The surface this nanobody covers is mostly helical, with a short stretch of loop alongside, and it is rich in asparagine and glutamine. It belongs to a CZB domain-containing protein from an unclassified Arcobacter.

Target sequence: MFTLNKLKLDHINFKDTNYKELDSKTIWQVKSEKECNLGKWIIEQETNNQKFTKTENWKHLKEVHFNVHNGVQNIINYNANGEVSQMLSTSLNIDKAISEVFWTIQKTKRENS

Starting nanobody: DVQLVESGGGLVQAGGSLGLSCAASGTVDSRANMGWYRQAPGKQREMVATSQSSTFLIYADSAKGRFTISRDNAKNTVYLQMNSLKPEDTAVYYCNYNLPYGRNGNLNYWGQGTQVTVSS

Structure prediction before any mutation:
């Protein structure tokens, strides 16, 4: 069972671990949103037919969670191609999406009480 | 393979508006980045706007406040609404499709381009 702070920290660490390798200027494939602990938990809740998985809040959680993983992949690709302006905008969006994952999970927890 | 077809270009007076569309066909992945680049005569191709998802939108400084990118994943189509057009916006506008998570690595496709001409 994951704590809310652990899940946020996991995605901050996901971002930082990949950013650490940006100096290589190479392209690698990041872990997908389905392969991380939050992703596995999301799949489990949907498989178990939990009623909170049928809400707009849940749809939003899946969207912002995907945006974190896809955004980090875009950073890697832009960096390898020298597209610095797109990296900056993407990085700001990633930070916003990580915060949204945290708040959306908190809302899901309150609704599942 | 992905094929891209742009439409909506043309001639418009300064201050006017144009809407561009780009329909993707073939093995389209909704997770792909789709966007618009432009190239004026004698200039390098430059990014105008990119949709990384329905909510992750990126604009060049020259486009901010005047252009709006939007996306319809059901139609595999990306749109560029261009308002308050200036003669400096005259260029060939190209649609781009880029899939960072492709089965064969990073996939990148371009459309044929559509001419936008803004007269004073």
């Amino acid at each position: 069972m994951f704590t809310l702070n652990k899940l946020k920290l996991d995605h901050i660490n996901f971002k930082d671990t990949n950013y650490k390798e940006l100096d290589s200027k190479t392209i690698w494939q990041v872990k997908s949103e389905k392969e991380c602990n939050l992703g596995k938990w999301i799949i489990e809740q949907e498989t178990n037919n939990q009623k909170f998985t049928k809400t707009e809040n849940w749809k939003h959680l899946k969207e912002v969670h995907f945006n974190v993983h896809n955004g980090v992949q875009n950073i890697i690709n832009y960096n390898a191609n020298g597209e610095v302006s797109q990296m900056l905008s993407t990085s700001l969006n990633i930070d916003k999406a990580i915060s949204e994952v945290f708040w959306t999970i908190q809302k899901t927890k309150r609704e599942n009480s | 393979d992905v094929q891209l077809v742009e439409s909506g270009g043309g001639l418009v007076q300064a201050g006017g508006s144009l809407g561009l569309s780009c329909a993707a066909s073939g093995t389209v992945d909704s997770r792909a980045n789709m966007g618009w680049y432009r190239q004026a005569p004698g200039k390098q191709r430059e990014m105008v706007a990119t949709s990384q998802s329905s909510t992750f939108l990126i604009y060049a400084d020259s486009a901010k406040g005047r252009f709006t990118i939007s996306r319809d994943n059901a139609k595999n189509t990306v749109y560029l609404q261009m308002n308050s057009l200036k003669p400096e916006d005259t260029a060939v506008y190209y649609c781009n499709y880029n899939l960072p998570y492709g089965r064969n690595g990073n996939l990148n496709y371009w459309g044929q381009g559509t001419q936008v001409t803004v007269s004073s």

Residues are numbered sequentially along each chain, without an antibody numbering scheme. Nothing here has been measured: all structures and outcomes are computed. Each variant is compared with the baseline, the best design up to that point.

## Variant 1: position 54

What does S54P do in CDR2?

Prediction: Binding is expected to strengthen. The serine's hydrogen bond to target E63 goes, and proline makes no lasting contact. Elsewhere, binder R31 gains a salt bridge with target E33, and binder P100 packs against target N77. Proline restricts the backbone and may favor a useful loop shape. S54P enters the baseline.

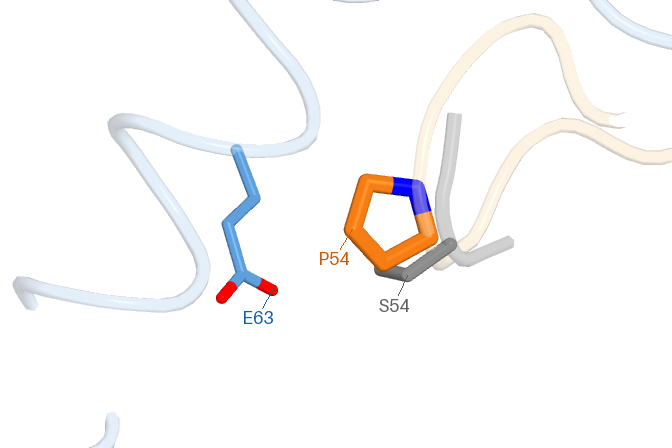
S54P near target E63, with the old side chain gray, the new one orange and target residues blue. Only one of the repeated predictions is pictured each time, with dashes for its possible hydrogen bonds; a bond that most other predictions lack is treated as absent in the text.

## Variant 2: position 33

How does N33E fare in CDR1?

Prediction: Predicted affinity decreases sharply. The baseline asparagine hydrogen-bonds to target N74, whereas the variant cannot be placed reliably on the target. Glutamate is longer, charged and unable to donate a hydrogen bond, any of which could spoil the pairing.

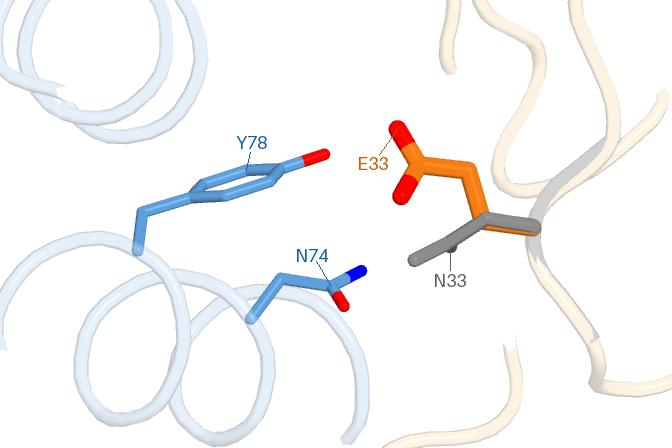
N33E laid onto the baseline pose, with target N74 and Y78.

## Variant 3: position 56

What follows from F56V in CDR2?

Prediction: The variant is predicted to bind far more weakly. The phenylalanine lies against target N67, N93, I94 and A97. Valine is also hydrophobic but probably too small to span that patch, and no dependable binding mode emerges.

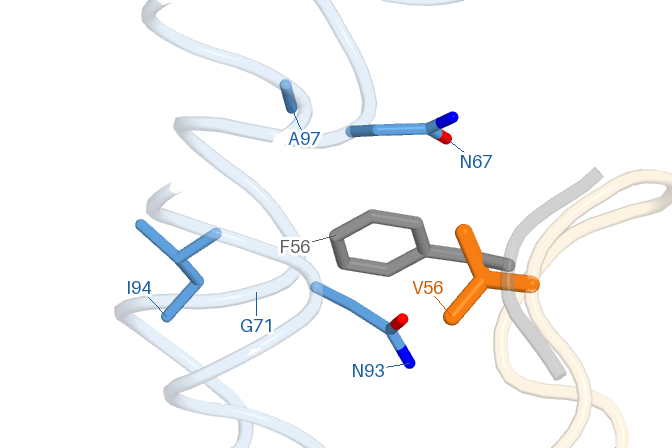
F56V with target N67, G71, N93, I94 and A97.

## Variant 4: positions 53, 55 and 56

What if CDR2 takes S53T, T55V and F56T together?

Prediction: This combination scores far below the baseline, with no trustworthy placement. Binder S53 and T55 both hydrogen-bond to target N67. Threonine at 53 keeps a hydroxyl but adds bulk, valine at 55 has no hydroxyl, and threonine at 56 lacks the ring. Their effects cannot be separated.

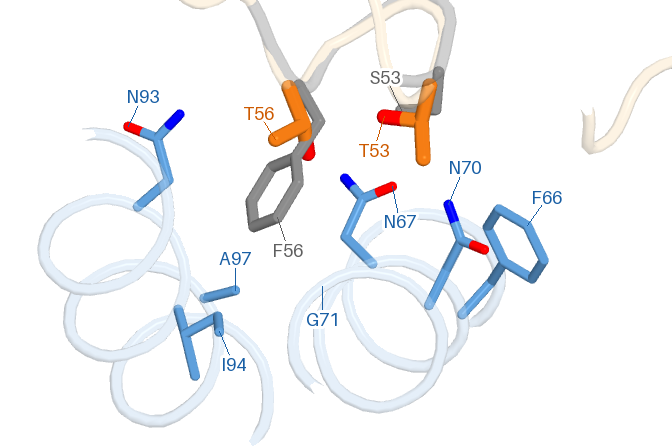
F56T and S53T laid onto the baseline pose, with target residues including N67, N93 and I94.

## Variant 5: position 58

What is the effect of I58T in CDR2?

Prediction: The replacement is predicted to impair binding severely, leaving the complex uncertain. The isoleucine rests on target Q86 and S89. Although both are polar, they also offer carbon surface, which the shorter threonine may cover poorly.

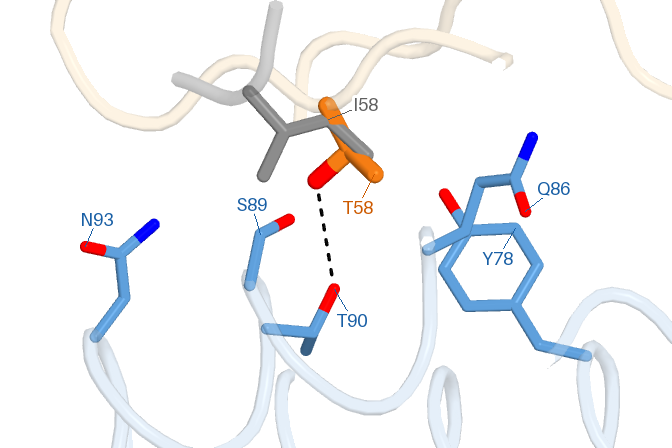
I58T with target Y78, Q86, S89, T90 and N93.

## Variant 6: position 53

How does S53N compare in CDR2?

Prediction: A large decrease in predicted affinity follows. Serine hydrogen-bonds to target N67, and asparagine could in principle do likewise, yet the variant finds no convincing fit. The site may have room only for a small polar group.

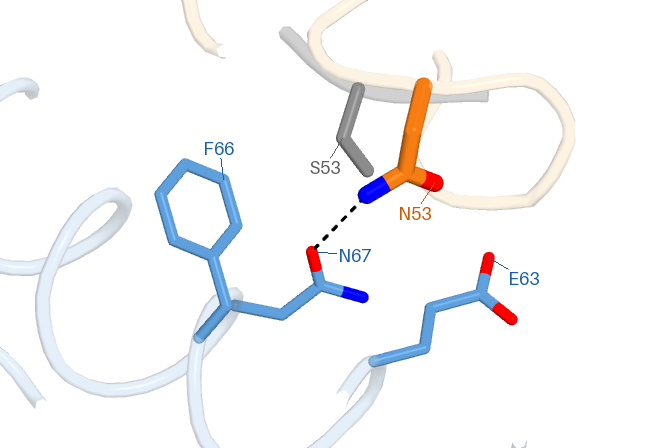
S53N with target E63, F66 and N67.

## Variant 7: positions 31, 33 and 53

What happens when R31K and N33D in CDR1 accompany S53N?

Prediction: Together they are predicted to weaken binding greatly, and the binder's placement becomes unreliable. Binder R31 normally pairs with target E33 and leans on target F66. Lysine keeps the charge but lacks the flat guanidinium group, while aspartate puts a charge on the partner of target N74. S53N alone already scores far below the baseline, so neither CDR1 replacement can be judged.

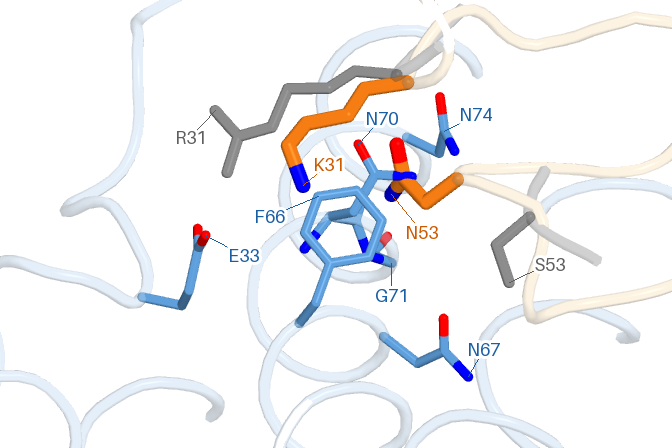
R31K and S53N laid onto the baseline pose, with target residues including E33, F66 and N67.

## Variant 8: position 59

What does Y59A do at the end of CDR2?

Prediction: It scores far below the baseline, without a credible bound position. The tyrosine only grazes target S89, so contacts do not explain the loss. The ring may instead support the nanobody's own structure.

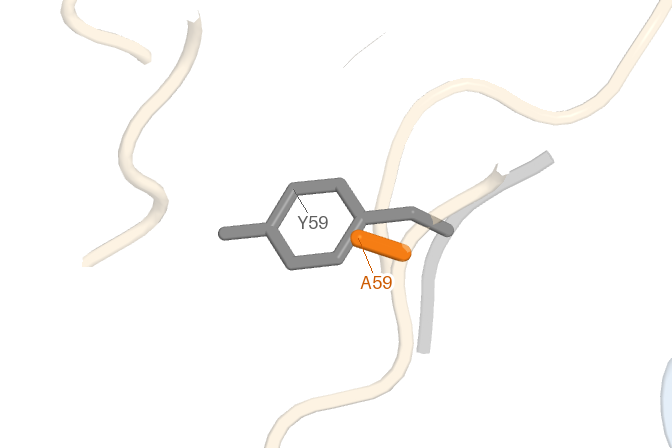
Y59A, with no target residue close enough to be drawn.

## Variant 9: position 58

How does I58V fare?

Prediction: Binding is predicted to weaken drastically. Valine stays hydrophobic and is just one carbon smaller, yet the packing on target Q86 and S89 gives way to an uncertain complex. Taken with I58T, this suggests that isoleucine's reach and shape matter.

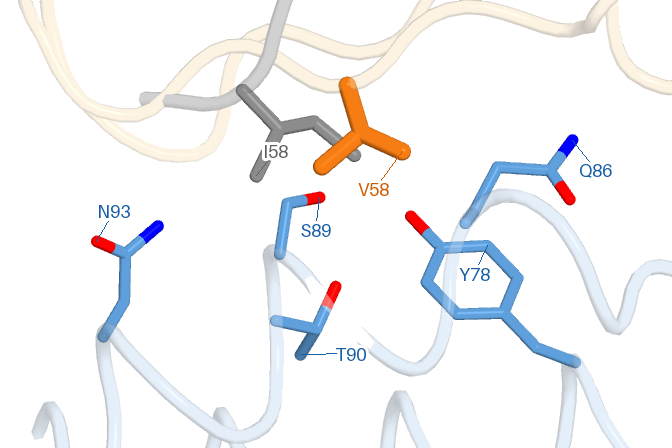
I58V with target Y78, Q86, S89, T90 and N93.

## Variant 10: positions 33, 55 and 100

What comes of N33H, T55S and P100S, one in each CDR?

Prediction: Predicted affinity decreases steeply, and no placement is dependable. Histidine puts a ring on the hydrogen-bond partner of target N74, serine at 55 drops a methyl beside target N67, and serine at 100 replaces the proline against target N77. No single replacement can be blamed.

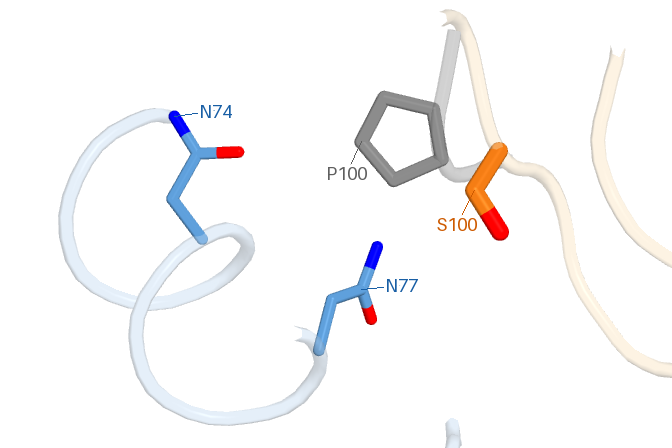
P100S laid onto the baseline pose, with target N74 and N77.

## Variant 11: position 52

What does Q52I do in CDR2?

Prediction: This variant is predicted to bind much more weakly, and its position is unresolved. The glutamine packs against target N74 and hydrogen-bonds to target Y78 and T90, while a backbone hydrogen bond links it to target N70. Isoleucine cannot make the side-chain bonds and probably leaves those hydroxyls without a partner.

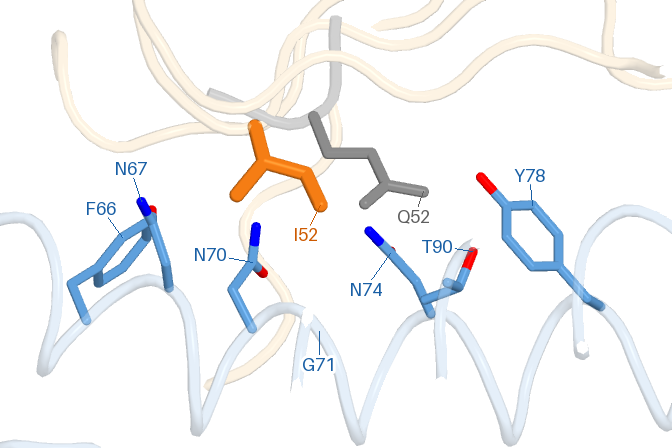
Q52I with target residues including N70, N74, Y78 and T90.

## Variant 12: positions 54, 100 and 104

What if P54S in CDR2 accompanies P100S and N104R in CDR3?

Prediction: The combination is predicted to improve binding. Where proline packed on target N77, S100 hydrogen-bonds to it and also makes a backbone hydrogen bond with target Q29. The restored S54 only brushes target E63, and position 104 has no persistent contact before or after.

Binder T55 now packs against and hydrogen-bonds to target E63, and binder Y101 reaches target V30, though the R31 salt bridge is lost. The new bonds at 100 are a plausible cause of the gain, but no variant isolates them. All three replacements enter the baseline.

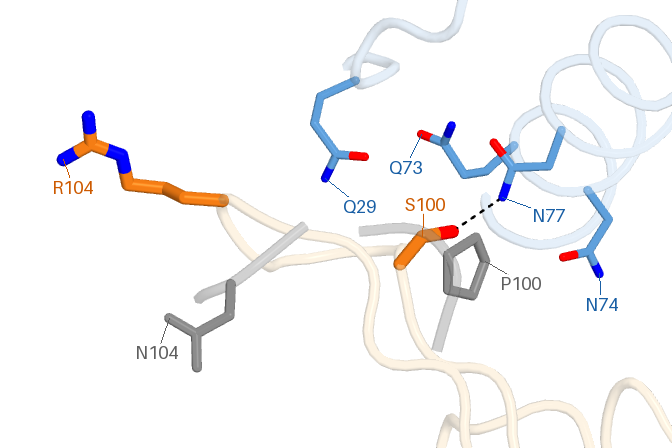
P100S and N104R with target Q29, Q73, N74 and N77.

## Variant 13: position 29

What is the effect of D29S in CDR1?

Prediction: Predicted affinity increases. Neither side chain holds a contact with the target, but binder R31 regains its salt bridge with target E33. Removing a nearby negative charge may free the arginine for that pairing. D29S is carried forward.

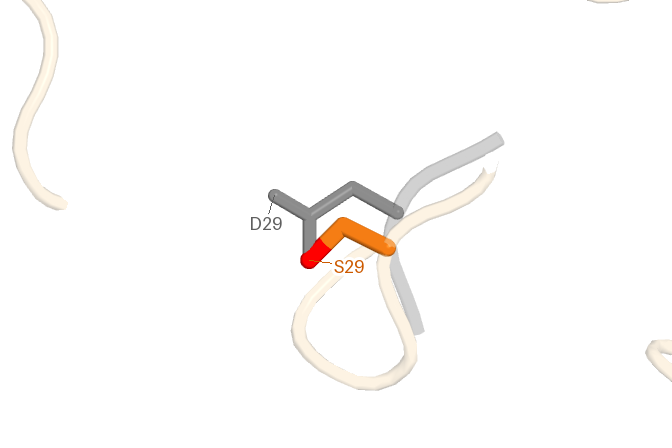
D29S, with no target residue close enough to be drawn.

## Variant 14: positions 52, 56 and 103

How do Q52I and F56L in CDR2 fare with R103Q in CDR3?

Prediction: The variant scores far below the baseline and has no reliable fit. It gives up the glutamine that bonds to target Y78 and T90 and the ring on target I94 and A97. Binder R103 makes a backbone hydrogen bond with target Q29, which glutamine might preserve. Q52I alone was already predicted to impair binding severely, so the other effects remain unknown.

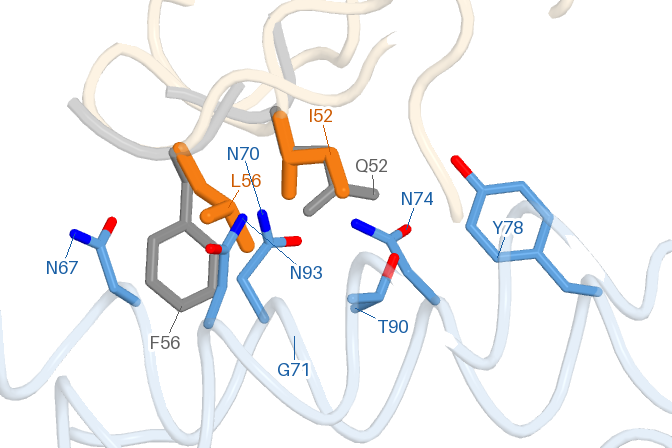
F56L and Q52I laid onto the baseline pose, with target residues including N67, Y78, T90 and N93.

## Variant 15: position 56

What does F56V do on the current baseline?

Prediction: It is again predicted to weaken binding greatly, leaving the complex in doubt. The replacements adopted since variant 3 apparently cannot make up for the ring's packing on target N67, N93, I94 and A97.

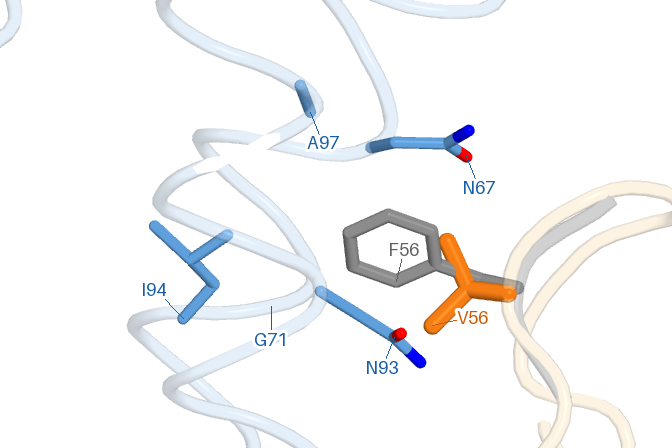
F56V laid onto the baseline pose, with target N67, G71, N93, I94 and A97.

## Variant 16: position 58

What follows from I58Y?

Prediction: Much weaker binding is expected, with no settled placement. The isoleucine now contacts target Y78 as well as Q86 and S89, and tyrosine may crowd that space. Since smaller side chains also score far below their baseline, a close fit seems to be needed.

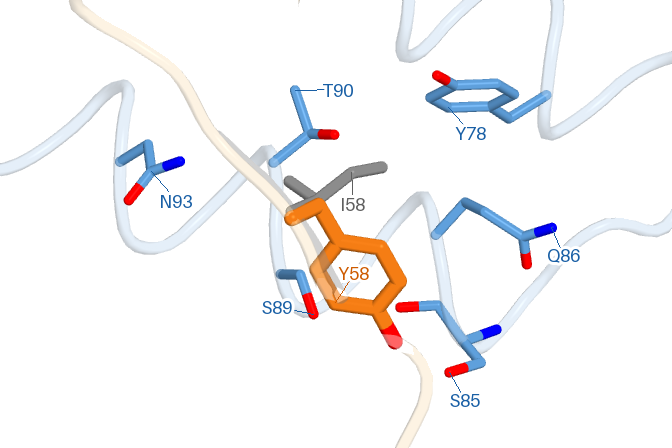
I58Y laid onto the baseline pose, with target residues including Y78, Q86 and S89.

## What the predictions favor

Variant 13 is the best design overall. It carries D29S, P100S and N104R, with position 54 back to serine, and it scores far above the start with a confidently modelled interface.

Final nanobody: DVQLVESGGGLVQAGGSLGLSCAASGTVSSRANMGWYRQAPGKQREMVATSQSSTFLIYADSAKGRFTISRDNAKNTVYLQMNSLKPEDTAVYYCNYNLSYGRRGNLNYWGQGTQVTVSS

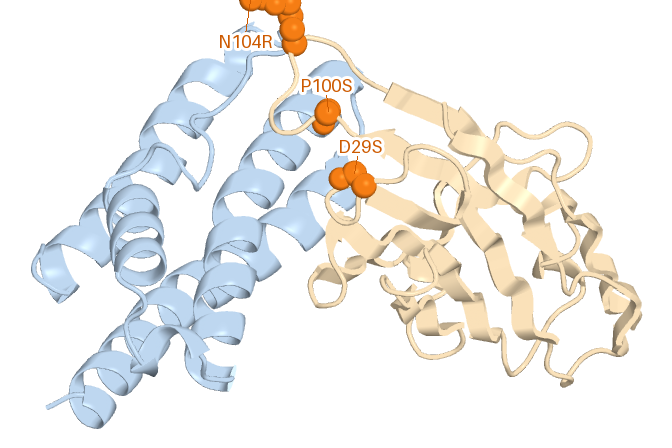
The final complex, with the target pale blue, the binder pale orange and side chains that differ from the start as orange spheres.

The predictions favor a closely fitted CDR2 against the helices: glutamine at 52 for target Y78 and T90, small hydroxyl side chains at 53 and 55 for target N67, phenylalanine at 56 over target I94 and A97, and isoleucine at 58 against target Y78, Q86 and S89.

In CDR1, they favor a neutral amide at 33 for target N74 and an uncharged residue at 29, near the R31 that pairs with target E33. In CDR3, the best design has S100 bonding to target N77, backbone bonds from 102 and 103 to target Q29, and Y101 lying between the target's loop and helix while bonding to target E33. That tyrosine was never varied, so its importance is inferred from contacts.

The predictions argue against shrinking F56, resizing I58, making Q52 hydrophobic, enlarging S53, putting an acid at 33 or removing the ring of Y59. The gains come with replacements around this core, which leave its side chains intact.